# Minibinder designs against a fungal cupin protein

The target is an (S)-ureidoglycine aminohydrolase cupin domain-containing protein from leotiomyceta, possibly a single domain of it. The binding site spans several strands and neighbouring loops, with a mix of acidic, polar and nonpolar residues.

Target sequence: MPESQPNPTGSDEPSEVPFGKWDSFSWEEFPAWEGTKAIMFRSPDGKRVAGAFRESATATMTYPCDEFSYVTAGWIKAHVHGGETFTLKIGDCVYFTKGQTVDFECSEDYANVSVFLGSEPVTIV

Starting binder sequence: GYDSVESVVKAALAIQDAAHEEMGVVVKDSLDLYTAEEILEIAGVEESKVERIREILESGNISQEELNEIIAFAQKLRRGVRRHDRELRERQ

Co-folded model of the target and the binder:
């Protein structure tokens, strides 16, 4: 049984469908968020990216694209400027849209799986 | 130079800050409240690690793997201080 099968170049071949445990892909440094990332899929045009992320920064970002996230470890607190403040824990989901500015604080062990969707190539991951 | 612990710590943090700035991520931290030696103690980072980072910085030709070592060092320092500050808040 294969452990994992990443598809970072976005081939549509049936034998290249990416699957596996969320944390089994290739982890690399992600210094912008003081963490690591493991990319499962990048579309050829760069507008769709999926992967797992471990983050520890307390930071503010304005979204240049949409992001769907599912929390796999720890917690993250988010304050959406002009909107609500909420905390997400394991099993919770969130969808941020392009143009939203969000203040984040997360636990030391925070992790998620996320999909980024852009009208332009996604460069933040 | 990188003769002092402070200079090594500051250089490593600045390298990670460049990655923050490149991605438009505005980080909040309290590192200015502590000396470099306090940051190392809080984070549990040994002097041998500081010496390794100094060697990389002084080499003048930093590989990608060595750059990753510097960033991991800086990240451990930031995580340690954030943990420390959270613990202090919980005691208040």
């Amino acid at each position: 049984m294969p452990e994992s099968q990443p598809n970072p170049t976005g081939s549509d071949e049936p034998s290249e469908v990416p699957f596996g445990k969320w944390d089994s892909f290739s982890w690399e440094e992600f210094p912008a968020w003081e963490g690591t990332k493991a990319i499962m899929f990048r579309s050829p045009d760069g507008k769709r990216v999926a992967g797992a992320f471990r983050e520890s920064a307390t930071a503010t970002m304005t979204y240049p694209c949409d992001e769907f996230s599912y929390v796999t470890a720890g917690w993250i607190k988010a304050h959406v400027h002009g909107g609500e403040t909420f905390t997400l824990k394991i099993g919770d989901c969130v969808y941020f849209t392009k143009g939203q500015t969000v203040d984040f604080e997360c636990s030391e062990d925070y992790a998620n799986v996320s999909v980024f969707l852009g009208s332009e190539p996604v460069t933040i991951v | 130079g990188y003769d002092s612990v402070e200079s090594v710590v500051k250089a490593a943090l600045a390298i990670q800050d460049a990655a923050h700035e490149e991605m438009g991520v505005v980080v909040k931290d309290s590192l200015d409240l502590y000396t470099a030696e306090e940051i190392l103690e809080i984070a549990g980072v040994e002097e041998s690690k500081v010496e390794r980072i100094r060697e990389i910085l002084e080499s003048g030709n930093i590989s990608q793997e060595e750059l990753n070592e510097i960033i991991a060092f800086a990240q451990k320092l930031r995580r340690g201080v954030r943990r420390h500050d959270r613990e202090l808040r919980e005691r208040q």

The binder meets this site with helix 1, the loop that follows it, and helix 4. All structures and binding effects here are model predictions, and experiments could turn out differently. Each design is made from, and compared with, the parent sequence, meaning the best one so far.

## 1. Q75L

With Q75L, predicted affinity falls. Binder Q75, on helix 4, hydrogen-bonds to the backbone of target E34 and G35. A leucine side chain cannot make these bonds, which may explain the loss, though the design has no reliable pose. The parent sequence stays.

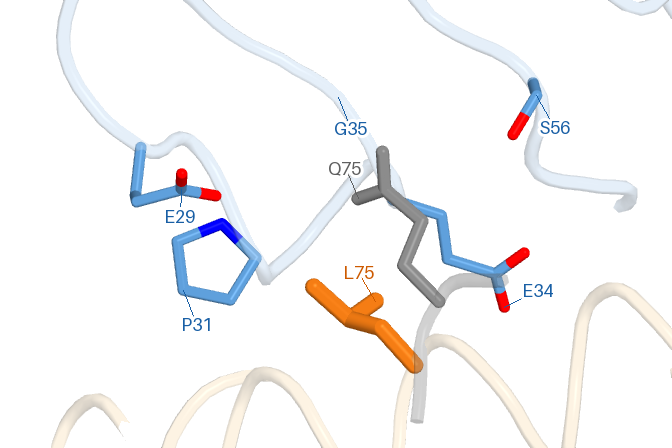
Q75L near target E29, E34 and G35, with the old side chain gray, the new one orange and target residues blue. Here and below, any dashes link polar atoms that lie close in one sampled model; the text follows the consensus of the predictions, so the two can differ.

## 2. H20Y and R83E

Predicted affinity falls for H20Y with R83E, and neither is kept. Binder H20, on helix 1, hydrogen-bonds to target E34 and the P31 backbone, while R83, on helix 4, forms a salt bridge with target E108. The new pose is uncertain, but tyrosine may fit poorly and glutamate may repel E108.

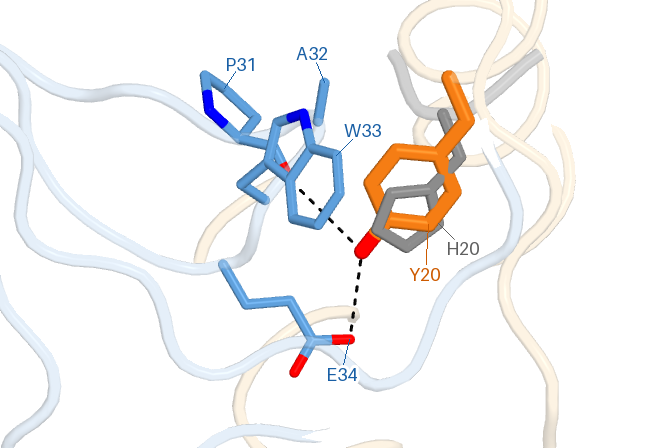
H20Y beside target P31, A32, W33 and E34.

## 3. Q75R

Q75R makes predicted affinity rise sharply. The arginine trades glutamine's hydrogen bonds for a salt bridge with target E29 while lying against E34 and G35, and binder I71 also gains contact with E29. A long, positive side chain appears well suited to this acidic patch. This design becomes the parent sequence.

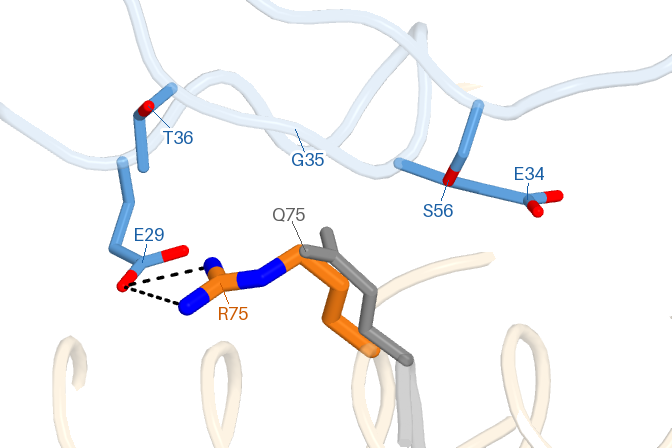
Q75R among target E29, E34 and G35.

## 4. A19T and R86I

When A19T and R86I are combined, predicted affinity falls steeply, so both are dropped. Binder A19, on helix 1, rests on target P31, and R86, on helix 4, hydrogen-bonds to the target C106 backbone. Threonine may crowd the proline, and isoleucine lacks a side-chain donor, but no dependable pose supports either explanation.

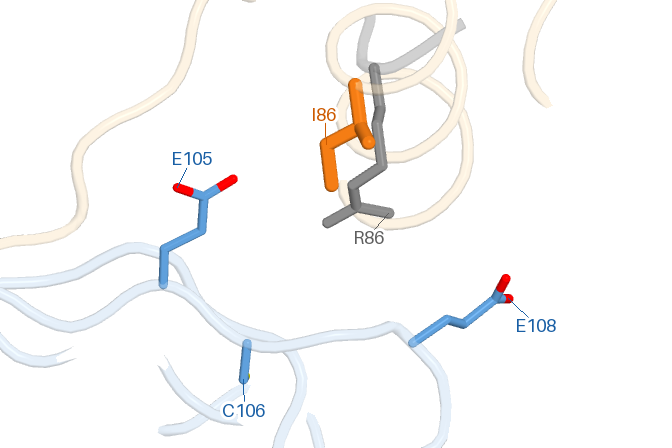
R86I near target E105, C106 and E108.

## 5. N68R and R86F

N68R with R86F brings a large fall in predicted affinity, and neither carries forward. On helix 4, binder N68 touches target E29, whereas R68 finds no lasting partner. F86 gives up the hydrogen bond to target C106 and only grazes target W75 and E105. Either loss could contribute.

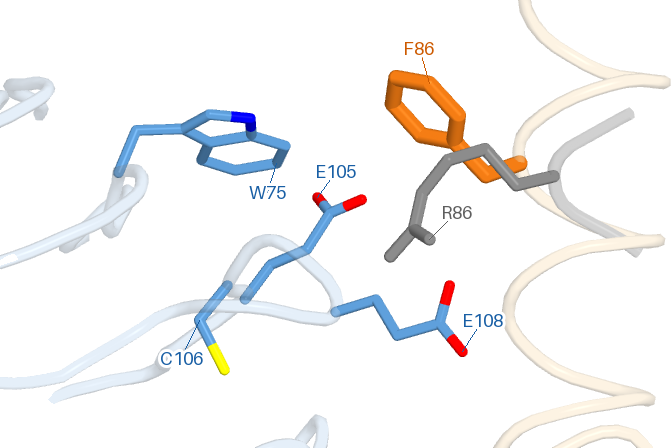
R86F near target W75, E105 and C106.

## 6. V26Q and A72R

For V26Q with A72R, predicted affinity rises. In the binder loop, Q26 keeps the backbone-to-backbone hydrogen bond with target T60 and now also leans on that residue. On helix 4, A72 hardly reaches target E29, but R72 forms a salt bridge with it. Binder R75 also gains a hydrogen bond to the target G35 backbone. Both packing and charge pairing may help, and both mutations enter the parent sequence.

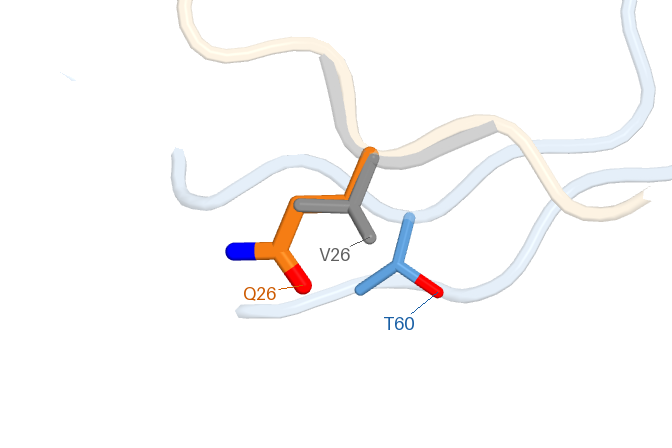
V26Q beside target T60.

## 7. E66D

E66D leaves predicted affinity essentially unchanged. Neither acid at this helix 4 position makes a stable target contact, so the shorter side chain probably matters little. The parent sequence keeps E66.

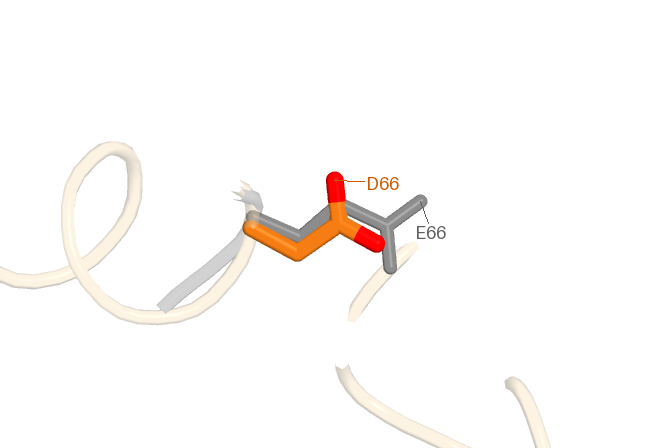
E66D, with no target residue close enough to draw.

## 8. H20Y and R75H

Predicted affinity falls far below that of the parent sequence with H20Y and R75H, and both are discarded. The binder cannot be placed reliably. Histidine is shorter than arginine and mostly neutral, so it likely forfeits the salt bridge to target E29, while tyrosine may disturb H20's hydrogen bonds.

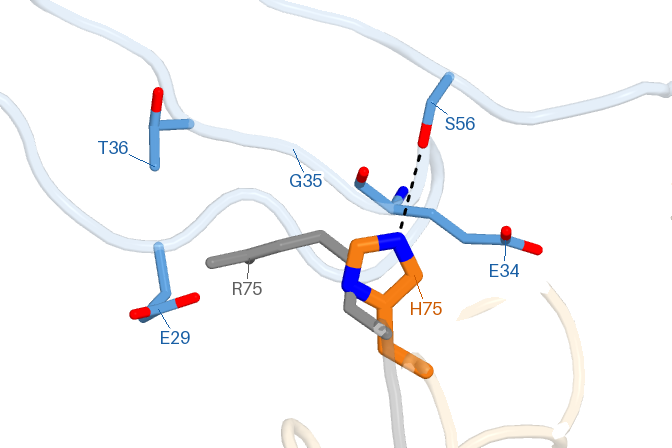
R75H near target E29, E34 and G35.

## 9. H20Q and Q26E

Under H20Q and Q26E, predicted affinity falls markedly. Binder Q20 still touches target A32 but loses histidine's hydrogen bonds to P31 and E34. Binder E26 retains the backbone bond to target T60 without the packing, and adds negative charge near an acidic site. Both may cost something, and neither is kept.

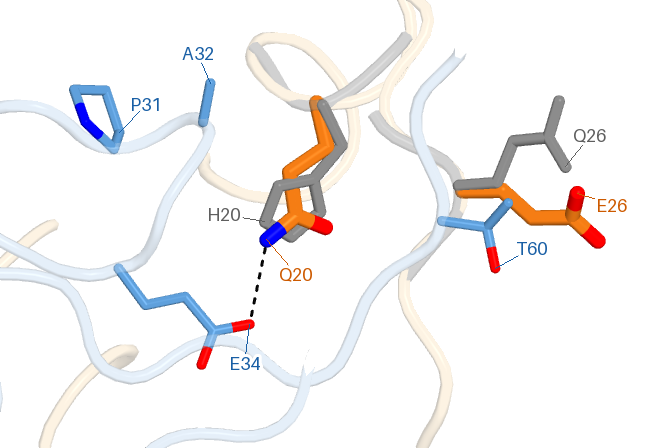
H20Q and Q26E with target P31, A32, E34 and T60.

## 10. R75F

R75F causes a steep fall in predicted affinity, so arginine stays. No trustworthy pose emerges, but phenylalanine can supply neither the salt bridge to target E29 nor the hydrogen bond to the G35 backbone. Bulk alone seems insufficient here.

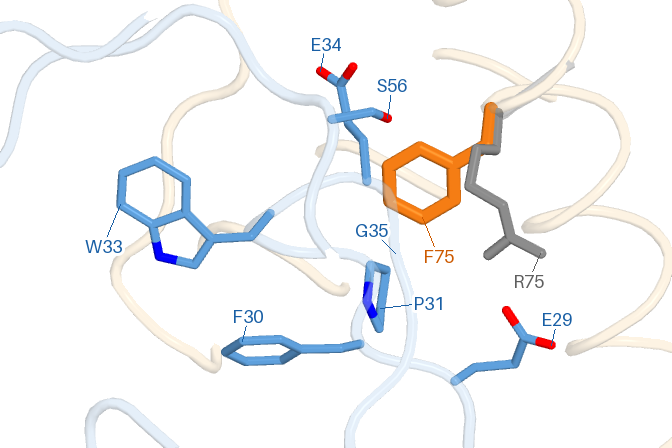
R75F laid onto the parent sequence's pose, near target E29, E34 and G35.

## 11. H20W and Q26N

With H20W and Q26N, predicted affinity falls heavily, and the pair is set aside. Tryptophan may be too large for histidine's place against target A32 and E34, and asparagine may be too short to lean on target T60. The pose is too uncertain to tell.

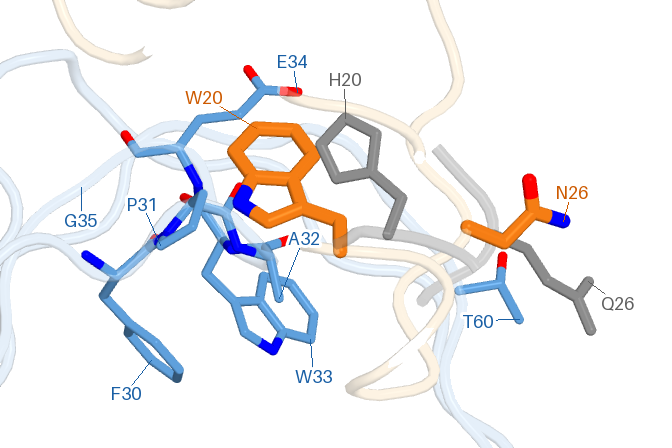
H20W and Q26N laid onto the parent sequence's pose, near target A32, E34 and T60.

## 12. H20Y and R75S

Pairing H20Y with R75S gives a large fall in predicted affinity. Binder Y20 hydrogen-bonds to target E34 but not to the P31 backbone. The small S75 touches target E34 yet loses the bonds to E29 and G35, and the binder loop's packing against target T58 and T60 also goes. The damage appears spread across the interface, and the parent sequence stands.

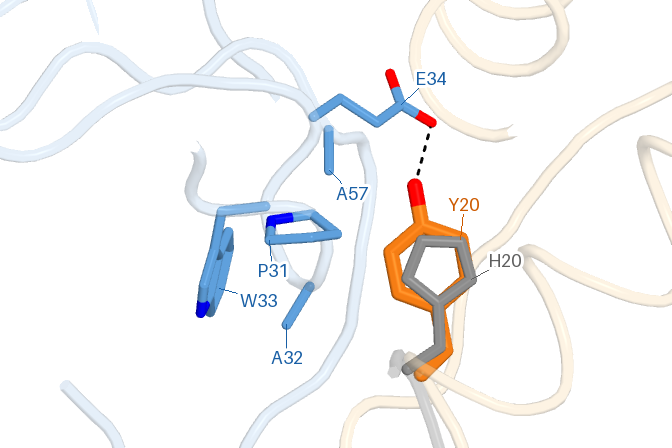
H20Y among target P31, A32, E34 and A57.

## 13. G1S and I71Y

Predicted affinity rises with G1S and I71Y, and both join the parent sequence. Binder position 1 has no lasting target contact before or after. On helix 4, Y71 keeps isoleucine's contact with target P31 but leaves E29. Meanwhile, binder R78 gains a salt bridge to target E34, and R82 a hydrogen bond to the target S56 backbone. Tyrosine may seat the helix better, though its effect is not isolated.

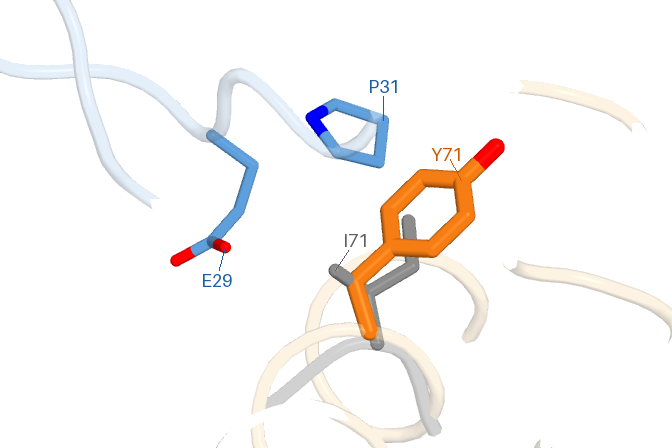
I71Y beside target E29 and P31.

## 14. H20F and N68M

H20F plus N68M makes predicted affinity fall sharply, and neither is retained. Binder F20 lies against target P31, A32 and E34 but cannot hydrogen-bond to E34. M68 touches target E29, as asparagine does. The missing bond is a plausible cause, along with packing lost at binder V25, Q26 and R75.

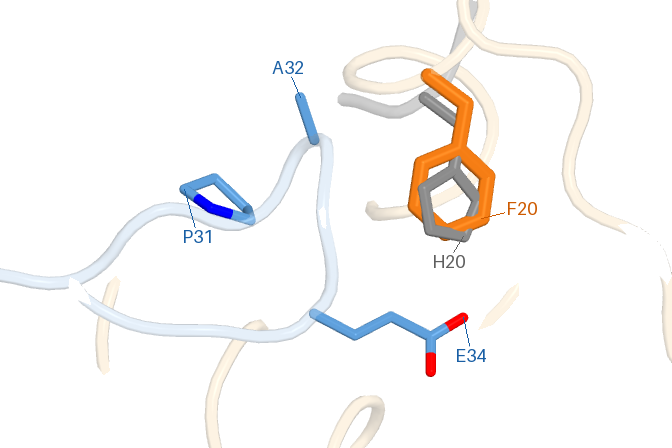
H20F beside target P31, A32 and E34.

## 15. M23Y and V25P

For M23Y with V25P, predicted affinity falls, so both are dropped. Binder M23, on helix 1, nestles against target A32 and I124, whereas tyrosine only brushes that area. In the loop, P25 preserves valine's contacts with target A32 and W33, but Q26 stops leaning on target T60. The ring may fit less well than flexible methionine, or proline may strain the loop.

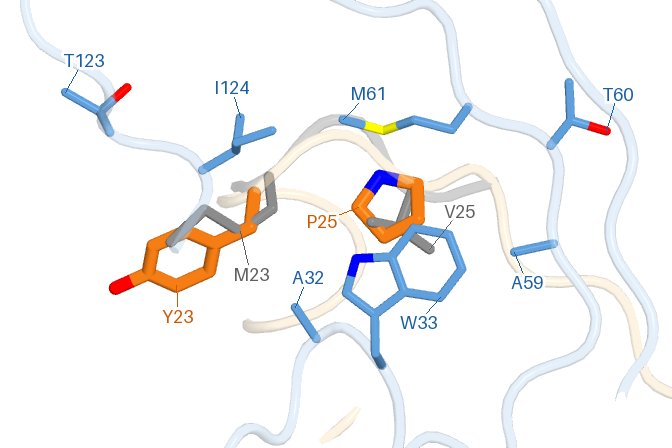
V25P and M23Y near target A32, W33, T60 and I124.

## 16. H20E and R78M

With H20E and R78M, the fall in predicted affinity is large. Binder E20 puts a negative charge close to target E34, and M78 touches E34 without arginine's salt bridge. Added repulsion and lost attraction probably act together. The parent sequence is unchanged.

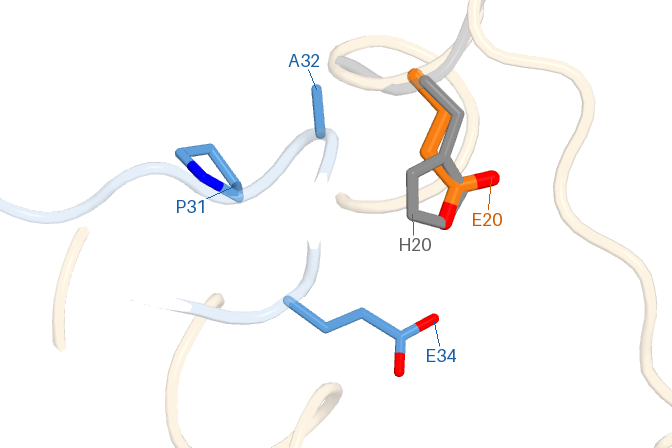
H20E near target P31, A32 and E34.

## 17. H20Q

With H20Q alone, predicted affinity falls, and histidine stays. Here glutamine touches target A32 and hydrogen-bonds to E34, but lacks the ring's packing against E34. Binder R82 also loses its bond to target S56, and R83 its packing against target E108. The hydrogen bond alone seems unable to replace histidine.

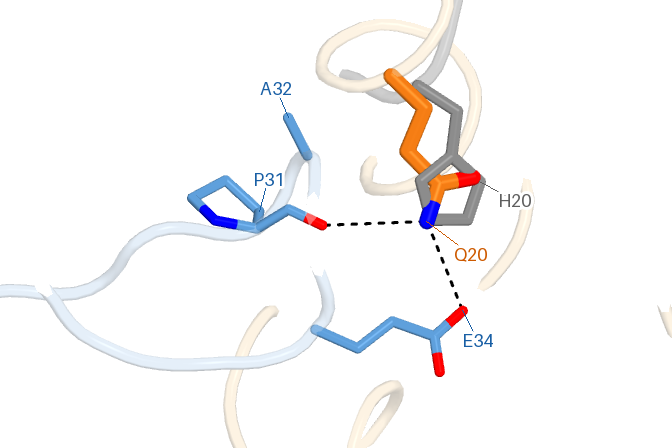
H20Q beside target P31, A32 and E34.

## 18. H20R and N68S

Predicted affinity falls steeply for H20R with N68S, and neither is kept. Binder R20 forms a salt bridge with target E34 but no longer lies against it, while S68 still touches target E29. Binder V25, Q26 and R72 each lose packing, suggesting that the new charge pair cannot offset a poorer fit.

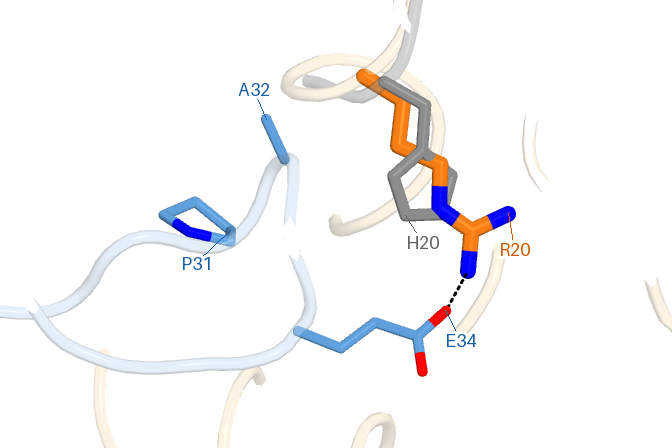
H20R near target P31, A32 and E34.

## The best design and what the target favors

Design 13 is the best overall. It carries G1S, V26Q, I71Y, A72R and Q75R, and its predicted affinity is far above that of the start.

Final binder sequence: SYDSVESVVKAALAIQDAAHEEMGVQVKDSLDLYTAEEILEIAGVEESKVERIREILESGNISQEELNEIYRFARKLRRGVRRHDRELRERQ

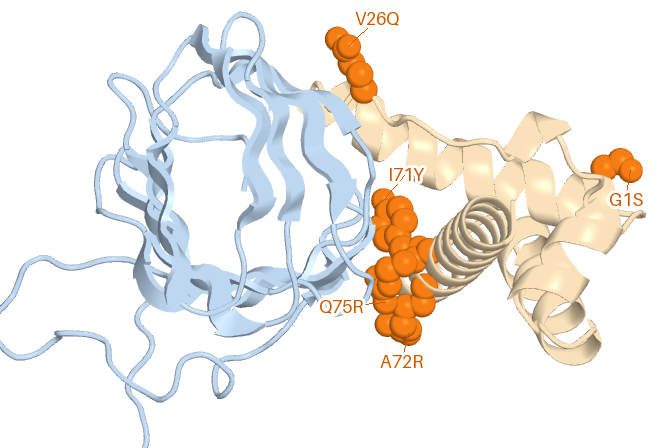
The final complex, with the target pale blue, the binder pale orange and side chains that differ from the start as orange spheres.

The predictions favor an arginine-rich face on binder helix 4, with R72 and R75 pairing with target E29, R78 and R82 with E34, R79 and R83 with E108, and R86 with E105. The evidence is clearest at binder position 75, where single mutations put arginine well ahead of glutamine and phenylalanine. Tyrosine at 71, against target P31, is supported only as part of a pair.

On helix 1, they favor H20, which both lies against and hydrogen-bonds to target E34. Every design replacing it has lower predicted affinity, although only glutamine is tested alone. Small A19 and flexible M23 cover target P31, A32 and I124, while the backbones of binder Q26 and K28 bond to target T60 and T58.

The predictions disfavor hydrophobic replacements at binder position 75. More tentatively, since these come from paired mutations, they disfavor acidic side chains facing the target's glutamates, larger rings at 20 or 23, and nonpolar residues in place of R78 or R86.